# Design review: a nanobody against a bacterial Smr domain-containing protein

The target is a bacterial Smr domain-containing protein.

Target sequence: MKLKLNVYPMIPDMDEKLAEIIQKAVDNRAKIVEIAYGEAADNVKKRILNFLRKKDICKLYSRLEKTDKGWGRIYVHFRWED

Starting nanobody, numbered sequentially along the chain: EVQLVESGGGLVQPGGSLRLSCTTSTSIRSFRKMGWYRQAPGKQRELVASIYNIGFTKYADSMKGRFTISRDNARNTVFLEMNNLTTEDTAVYYCNAERSVSVDGEIDYWGQGTQVTVSS

This is the structural model for those sequences.
């Protein structure tokens, strides 16, 4: 299962929207969450990364995959037991 | 089946503090989000604070810095610590819990409410 959140160009309540998509991924055992920030400013990318690096959040996923070229995206990869 | 029981409301002087508790009849971990809402006479119900099962918390802008939401999973309880209370905080405070029933569906549960009155 893969989930996607678009935060470009800028969305209200971004940190809550990030929390909601991560909570949904946990509830549904999603394998990947794609967070698309597109051409948003560097502060948007940094804000997403700061959220994902929070202690209670970073323990929920296995790794991040970031794109350096093209349309800005961050992929959050999960690994579920069972 | 699911019951939310609030406690800790009452009368307090301006500048005072209260701690509200909401205890659930089921495991608190079964809810994706819990929170506190309030409604003053003649006003719409408004969010005070919420806490997601993953640990993220949100506060209404006007409560930032004065109120703290927390949870105790072992006791199936969510708390709202309220400090520096003013008469503007007088309202009925309701506990809310959301349970996910599908990818896009939730069921809301509400407590009966507890009165908080801030008065000299």
């Amino acid at each position: 299962m893969k989930l996607k959140l678009n935060v470009y160009p800028m969305i209200p309540d971004m940190d809550e929207k990030l929390a909601e998509i991560i909570q949904k991924a946990v509830d549904n055992r999603a394998k990947i969450v794609e967070i698309a920030y597109g051409e948003a400013a560097d502060n948007v990318k940094k804000r997403i990364l700061n959220f994902l690096r929070k202690k209670d959040i970073c323990k929920l996923y296995s790794r991040l995959e970031k794109t350096d070229k093209g349309w800005g995206r961050i992929y959050v990869h999960f690994r579920w037991e069972d | 089946e699911v019951q939310l029981v609030e406690s800790g409301g009452g009368l307090v002087q301006p500048g005072g503090s209260l701690r509200l508790s909401c205890t659930t009849s089921t495991s608190i971990r079964s809810f994706r989000k819990m929170g506190w809402y309030r409604q003053a006479p003649g006003k719409q119900r408004e969010l005070v604070a919420s806490i997601y099962n993953i640990g993220f918390t949100k506060y209404a802008d006007s409560m930032k810095g004065r109120f703290t939401i927390s949870r105790d999973n072992a006791r199936n309880t969510v708390f709202l610590e309220m400090n520096n209370l003013t008469t503007e905080d007088t309202a009925v405070y309701y506990c809310n819990a959301e349970r996910s029933v599908s990818v896009d569906g939730e069921i809301d549960y509400w407590g009966q409410g507890t009165q908080v009155t801030v008065s000299s």

Every structure here, and every gain, loss or tie in binding, is a computed estimate and not a measurement.

## CDR2 and the target helix

The first variant is Y52A+S100K. In the starting binder, Tyr52 of CDR2 hydrogen-bonds to the target's Glu16 and Glu20 and rests against these residues and Gln23. Ser100, in CDR3, only grazes the target's Asp27.

Y52A+S100K — predicted call: much worse. The model cannot place the binder reliably, so there are no new contacts to read. Alanine has neither the ring nor the hydroxyl of tyrosine, which makes position 52 the likelier cause, although the swaps are not separated here. The starting design remains the incumbent, the best so far and the base for the next variant.

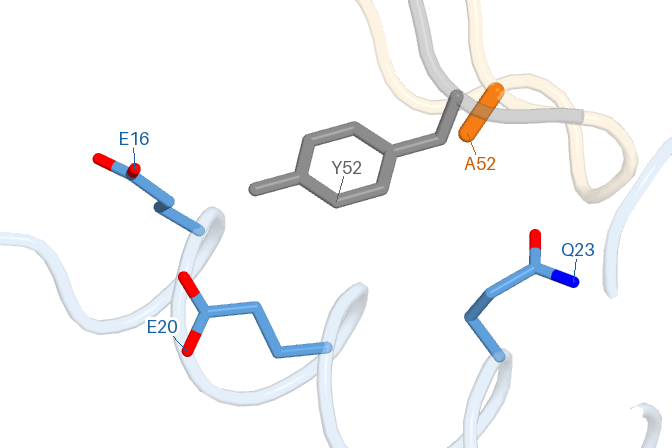
Y52A beside the target's Glu16, Glu20 and Gln23, with the old side chain in gray, the new one in orange and target residues in blue. Here and below, any dashes link polar atoms that lie close in one sampled model; the text goes by what most predictions agree on, which may be fewer bonds.

Y52P+I54S changes the same tyrosine together with the binder's Ile54. That isoleucine nestles among the target's Ala19, Ile22, Gln23, Ile57 and Leu60, and its backbone hydrogen-bonds to Gln23.

One would expect this variant to bind the target far more weakly than the incumbent. No trustworthy pose emerges. Proline restricts the backbone and cannot reach the glutamates, while serine offers little to a mostly hydrophobic pocket. Either could be enough to explain the loss.

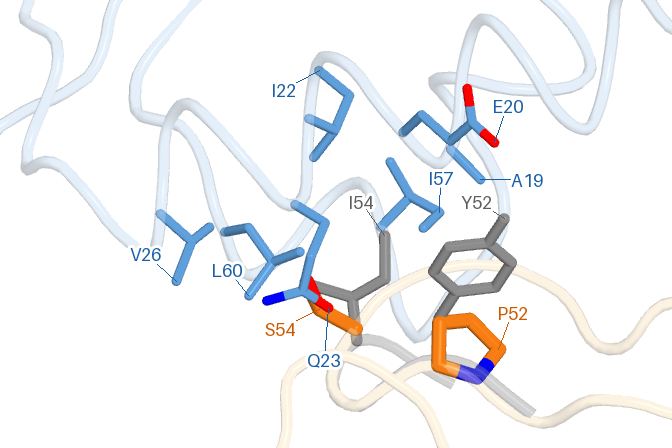
Y52P+I54S laid onto the earlier design's pose, with the target's Ala19, Glu20, Ile22, Gln23, Ile57 and Leu60.

I54Y alters only the residue in that pocket, exchanging the branched aliphatic side chain for an aromatic one.

Predicted binding deteriorates sharply after I54Y, and the binder again has no dependable placement. With a single swap, the loss belongs to position 54. The likely reading is that a space suited to isoleucine cannot take a long, flat ring with a polar tip.

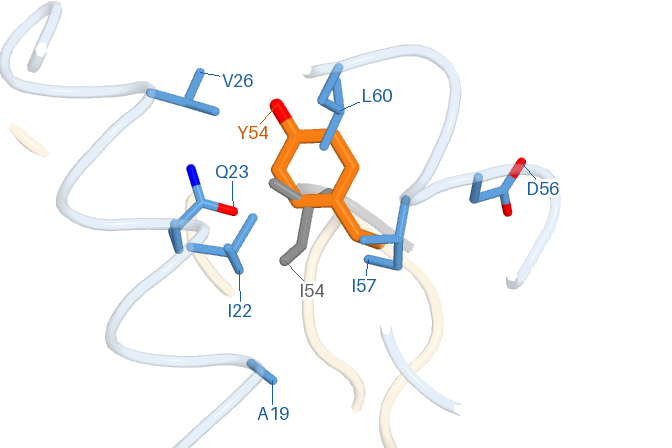
I54Y among the target's Ala19, Ile22, Gln23, Val26, Asp56, Ile57 and Leu60.

Y52K puts a positive charge where the binder's tyrosine meets the target's Glu16, Glu20 and Gln23.

As a result of Y52K, computed affinity drops steeply, and the pose is too uncertain to interpret. Lysine could in principle pair with either glutamate, but opposite charge is evidently not enough. A flexible chain probably cannot replace a rigid ring that lies along the helix and holds a hydrogen-bond donor in place.

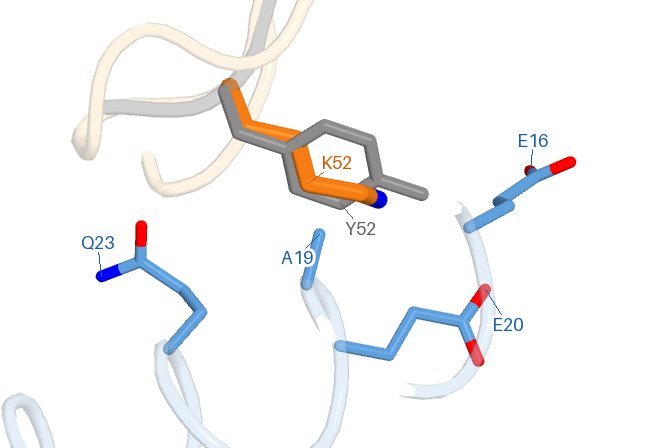
Y52K with the target's Glu16, Ala19, Glu20 and Gln23.

F56Y adds a hydroxyl to the binder's Phe56, a CDR2 residue that lies against the target's Asp15, Glu16, Ala19 and Phe51.

F56Y — predicted call: no real difference. Tyr56 touches the same residues and gains no hydrogen bond. The shared ring seems to do the work, with the hydroxyl merely tolerated. The incumbent keeps its phenylalanine.

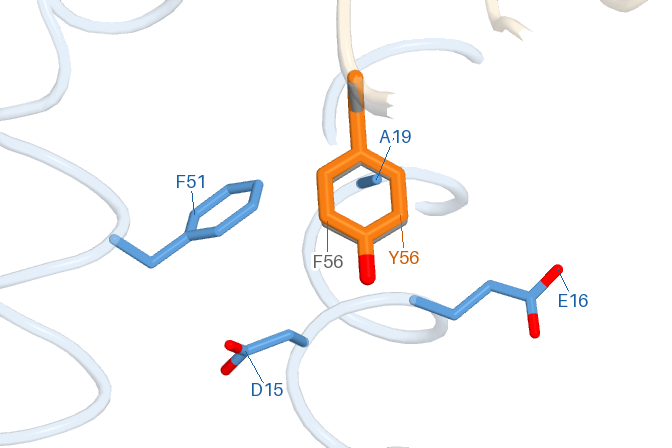
F56Y with the target's Asp15, Glu16, Ala19 and Phe51.

## CDR1 and CDR3 near the target's Asp27

R32S shortens a CDR1 side chain. The binder's Arg32 leans on the target's Gln23 but forms no salt bridge.

One would expect the R32S variant to bind much more tightly than the incumbent. Ser32 keeps the Gln23 contact and adds a hydrogen bond to the target's Asp27, while the salt bridge from the binder's Asp104 to the target's Lys24 drops out. The new bond may help. It is also plausible that arginine is a bulky, unpaired charge in a tight spot, and that removing it lets the binder settle. R32S is carried forward into the new incumbent.

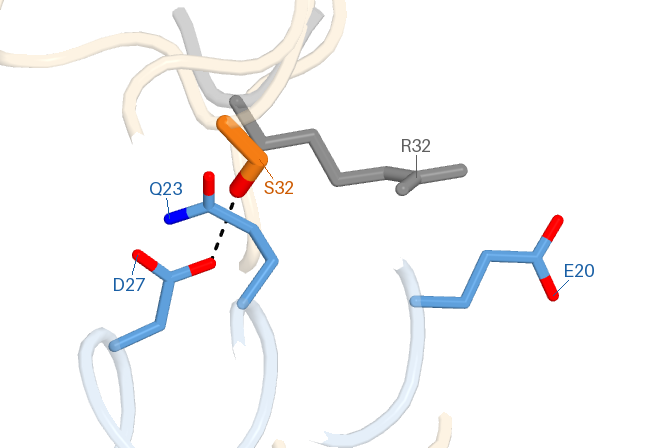
R32S with the target's Glu20, Gln23 and Asp27.

E98R+S102G makes two swaps in CDR3. The binder's Glu98 has no lasting contact with the target, and Ser102 just brushes the target's Asn28.

Modelled binding improves after E98R+S102G. Arg98 also makes no stable contact, but the backbone of Gly102 hydrogen-bonds to Asn28, and the binder's Ser100 gains a hydrogen bond to Asp27. In exchange, Ser32 gives up its bond to Asp27 and the binder's Val103 leaves Asn28.

Glycine may let the loop adopt a closer-fitting shape, and the charge reversal at 98 may act indirectly. Neither swap is tested alone, so the credit stays with the pair. Both join R32S in the incumbent.

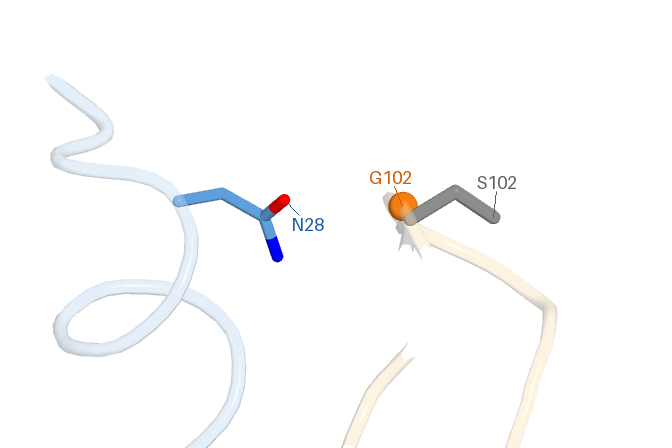
S102G next to the target's Asn28.

## CDR2 at the target's glutamates

Y52L+T57L places two leucines in CDR2. The incumbent's Tyr52 still hydrogen-bonds to the target's Glu16 and Glu20 and touches Gln23, whereas the binder's Thr57 makes no consistent contact.

As a result of Y52L+T57L, predicted affinity decreases. Leu52 touches only the target's Ala19, and Leu57 does not engage the target. The binder's Ile54 also loses touch with the target's Ile57. The missing hydrogen bonds to the glutamates are the most obvious explanation, though this variant cannot exclude a cost from T57L.

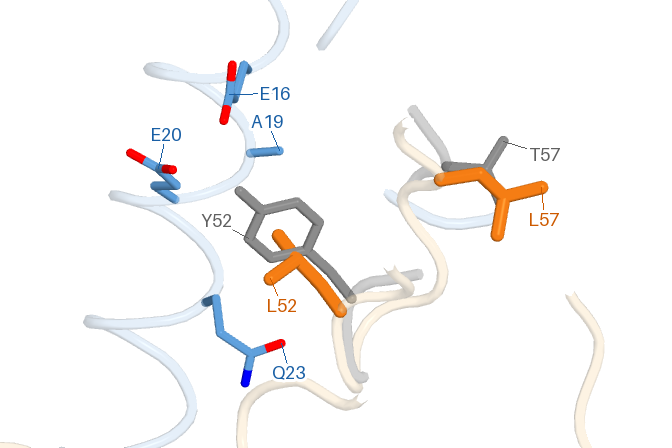
Y52L+T57L, with the target's Glu16, Ala19, Glu20 and Gln23.

Y52L alone replaces the tyrosine at those glutamates and leaves the binder's Thr57 in place.

Y52L — predicted call: worse. Leu52 rests on the target's Ala19 and Glu20 without hydrogen bonds, and Ile54 again parts from the target's Ile57. The swap at 52 is therefore sufficient for a loss. Leucine appears to preserve some packing, but it cannot satisfy a carboxylate, and the disturbance seems to spread to the neighboring pocket.

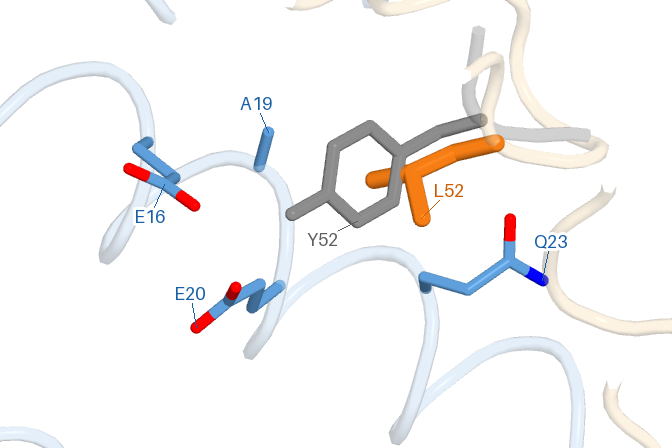
Y52L with the target's Glu16, Ala19, Glu20 and Gln23.

## Positions along CDR3 and CDR1

V101L enlarges the binder's Val101, a CDR3 residue with no persistent target contact.

One would expect the V101L variant to bind about as tightly as the incumbent. Leu101 finds no partner either, but the contacts around it shift. Val103 regains the target's Asn28, while the hydrogen bonds from Ser100 to Asp27 and from Gly102 to Asn28 disappear. The tie suggests that this loop has more than one comparable way to lie on the target. The swap is not kept.

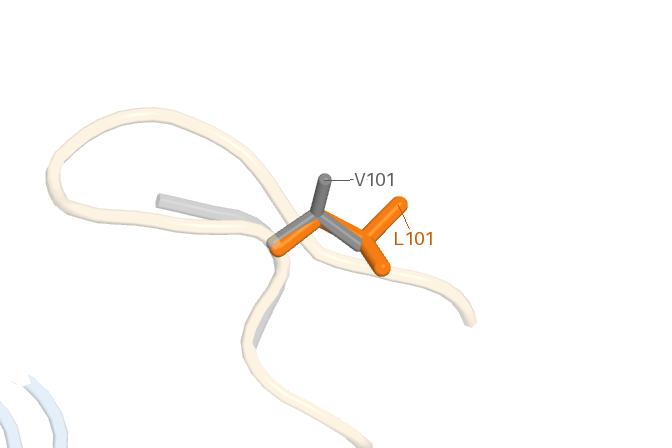
V101L, with no target residue close enough to be drawn.

S30R+S100A pairs a swap in CDR1 with one in CDR3. The binder's Ser30 has no regular contact with the target, while Ser100 touches and hydrogen-bonds to the target's Asp27.

Computed binding remains comparable after S30R+S100A. Arg30 forms no lasting contact, and Ala100 stays against Asp27 without the hydrogen bond. Unless the swaps offset each other, that bond is worth little, perhaps because water can serve the aspartate equally well. Neither swap is adopted.

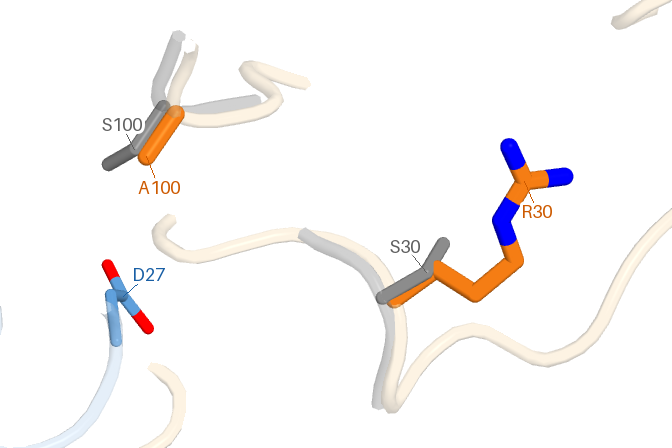
S30R+S100A, with the target's Asp27.

## The helix face and the target's N-terminus

Y52K is now made on the incumbent that carries R32S+E98R+S102G. As before, it removes the tyrosine that bonds to the target's Glu16 and Glu20 and lies on Gln23.

As a result of Y52K, predicted affinity falls a long way. This time there is a pose to inspect: Lys52 touches Ala19, Glu20 and Gln23 but makes no salt bridge or hydrogen bond. The binder's Ile54 loses the target's Ile57, and the backbone of Val103 loses its hydrogen bond to the target's Lys24. Lysine may fare worse than leucine because it brings a charge into the interface without pairing it.

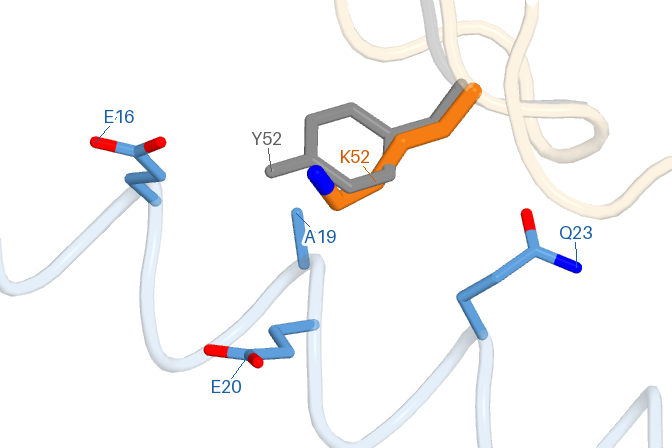
Y52K with the target's Glu16, Ala19, Glu20 and Gln23.

I54T+V103Y alters both CDR2 and CDR3. Ile54 occupies the pocket lined by the target's Ala19, Ile22, Gln23, Ile57 and Leu60. Val103 touches the target's Met1 and hydrogen-bonds to Lys24 through its backbone.

I54T+V103Y — predicted call: much worse. The model finds no convincing arrangement for the complex. Threonine is branched like isoleucine but smaller and polar, so it may leave the pocket poorly filled. That would agree with the sensitivity of position 54, but crowding by Tyr103 could also contribute.

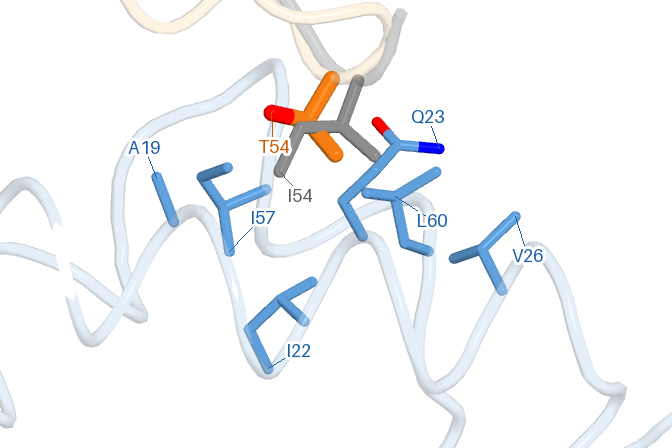
I54T among the target's Ala19, Ile22, Gln23, Val26, Ile57 and Leu60.

S100R substitutes a long, positively charged side chain for the CDR3 serine that hydrogen-bonds to the target's Asp27.

One would expect the S100R variant to bind roughly as well as the incumbent. Arg100 forms a salt bridge with Asp27 and also touches the target's Lys24. The cost of ordering and partly dehydrating an arginine, near another positive charge, may cancel the benefit. Position 100 looks permissive, and the serine stays.

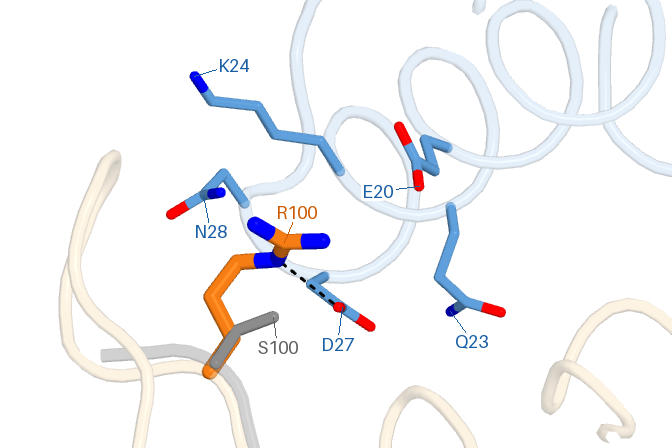
S100R with the target's Glu20, Gln23, Lys24, Asp27 and Asn28.

V103L lengthens the binder residue that touches the target's Met1 and makes a backbone hydrogen bond to Lys24.

Modelled binding stays at much the same level after V103L. Leu103 keeps those interactions and also lies against Lys24 and Asn28. These polar, probably exposed neighbors may offer little reward for additional hydrophobic surface. The incumbent retains valine.

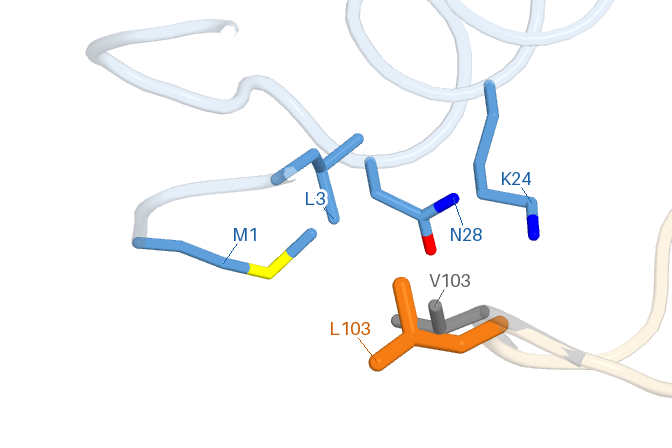
V103L with the target's Met1, Leu3, Lys24 and Asn28.

## The sides of the hydrophobic pocket

F56Y is repeated on the present incumbent, where the binder's Phe56 still sits against the target's Asp15, Glu16, Ala19 and Phe51.

As a result of F56Y, predicted affinity holds. The tyrosine reproduces the phenylalanine's contacts, just as it does in the starting design. Agreement across both backgrounds supports the idea that either ring serves here, and the swap is again left out.

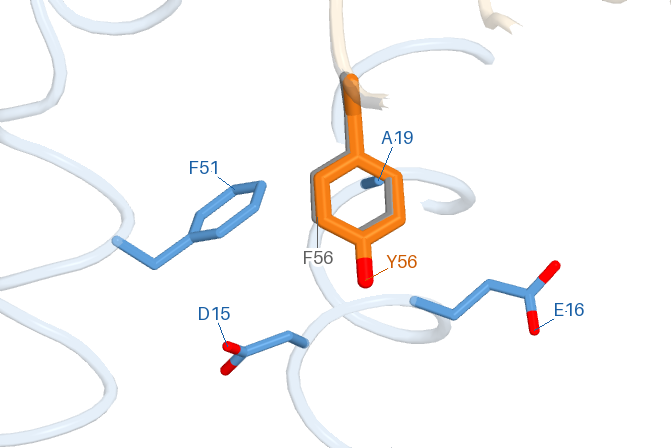
F56Y with the target's Asp15, Glu16, Ala19 and Phe51.

S32Y+F56L puts an aromatic ring into CDR1 and takes one out of CDR2. The binder's Ser32 touches the target's Gln23, and Phe56 covers the patch from Asp15 and Glu16 to Ala19 and Phe51.

S32Y+F56L — predicted call: much worse. No reliable pose is available to show why. Tyrosine restores bulk at a position where shortening arginine is favorable, and leucine gives up the broad face common to phenylalanine and tyrosine. Both explanations are reasonable, and this variant cannot distinguish them.

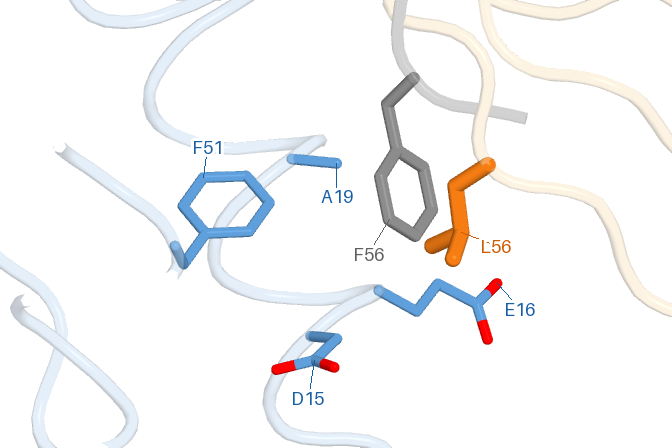
F56L with the target's Asp15, Glu16, Ala19 and Phe51.

N53W introduces a large aromatic side chain between the binder's Tyr52 and Ile54. Asn53 meets the target through a backbone hydrogen bond to Gln23.

One would expect the N53W variant to bind about as tightly as the incumbent. Trp53 keeps the backbone bond and adds contact with the target's Val26. The position probably tolerates such a change because its main interaction does not depend on the side chain. The added contact brings no clear gain, so asparagine remains.

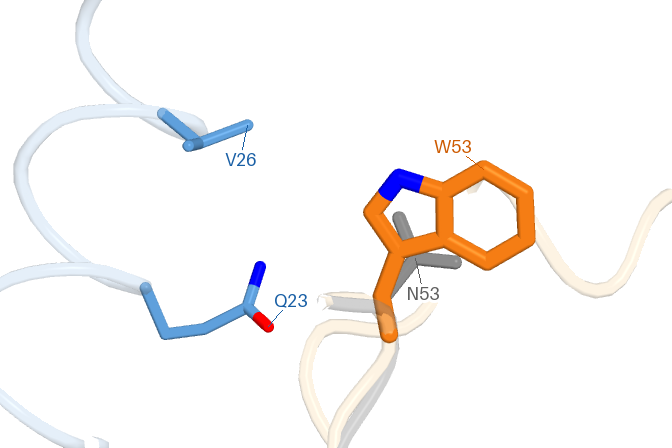
N53W with the target's Gln23 and Val26.

## The resulting interface

The best design overall is R32S+E98R+S102G. It is predicted to bind far better than the starting nanobody, and its modelled interface is a confident one.

Final sequence: EVQLVESGGGLVQPGGSLRLSCTTSTSIRSFSKMGWYRQAPGKQRELVASIYNIGFTKYADSMKGRFTISRDNARNTVFLEMNNLTTEDTAVYYCNARRSVGVDGEIDYWGQGTQVTVSS

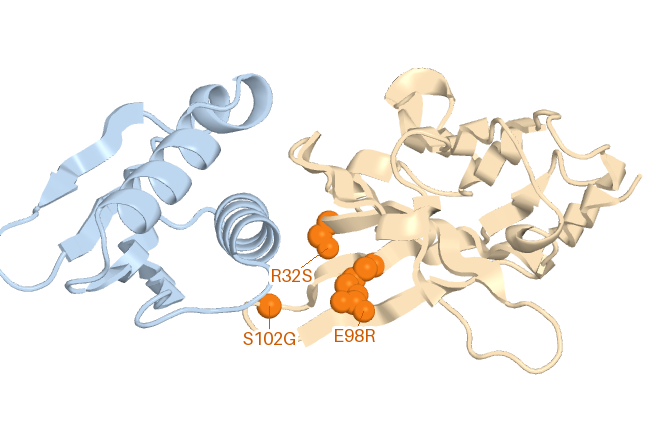
The final complex, with the target in pale blue, the binder in pale orange and the side chains that differ from the start as orange spheres.

CDR2 is unchanged from the start and appears to carry the interface. The predictions favor tyrosine at binder position 52, where it lies on the helix and hydrogen-bonds to the target's Glu16 and Glu20. They favor isoleucine at 54, in the pocket formed by Ala19, Ile22, Gln23, Ile57 and Leu60, and either phenylalanine or tyrosine at 56, against Phe51. The backbone at 53 and 54 bonds to the target's Gln23, and the binder's Lys58 pairs with Glu16.

Outside CDR2, the predictions favor a small serine at 32, whose value probably goes beyond a bond to Asp27 that the final design lacks. They also favor Arg98 and Gly102 taken together. In the final model, CDR3 reaches the target's Asp27 through Ser100, Asn28 through Gly102, Met1 through Val103, and Lys24 through the Val103 backbone and a salt bridge from Asp104. Larger side chains at 53, 100, 101 and 103 can be accommodated, but bring no predicted gain.

The computed results argue against lysine or leucine at 52, tyrosine at 54 and a return to arginine at 32. Alanine or proline at 52, serine or threonine at 54, tyrosine at 32 or 103, and leucine at 56 are also suspect, though each appears only alongside another swap. Above all, the predictions favor keeping the close fit of CDR2 to the helix, with a small side chain beside it in CDR1.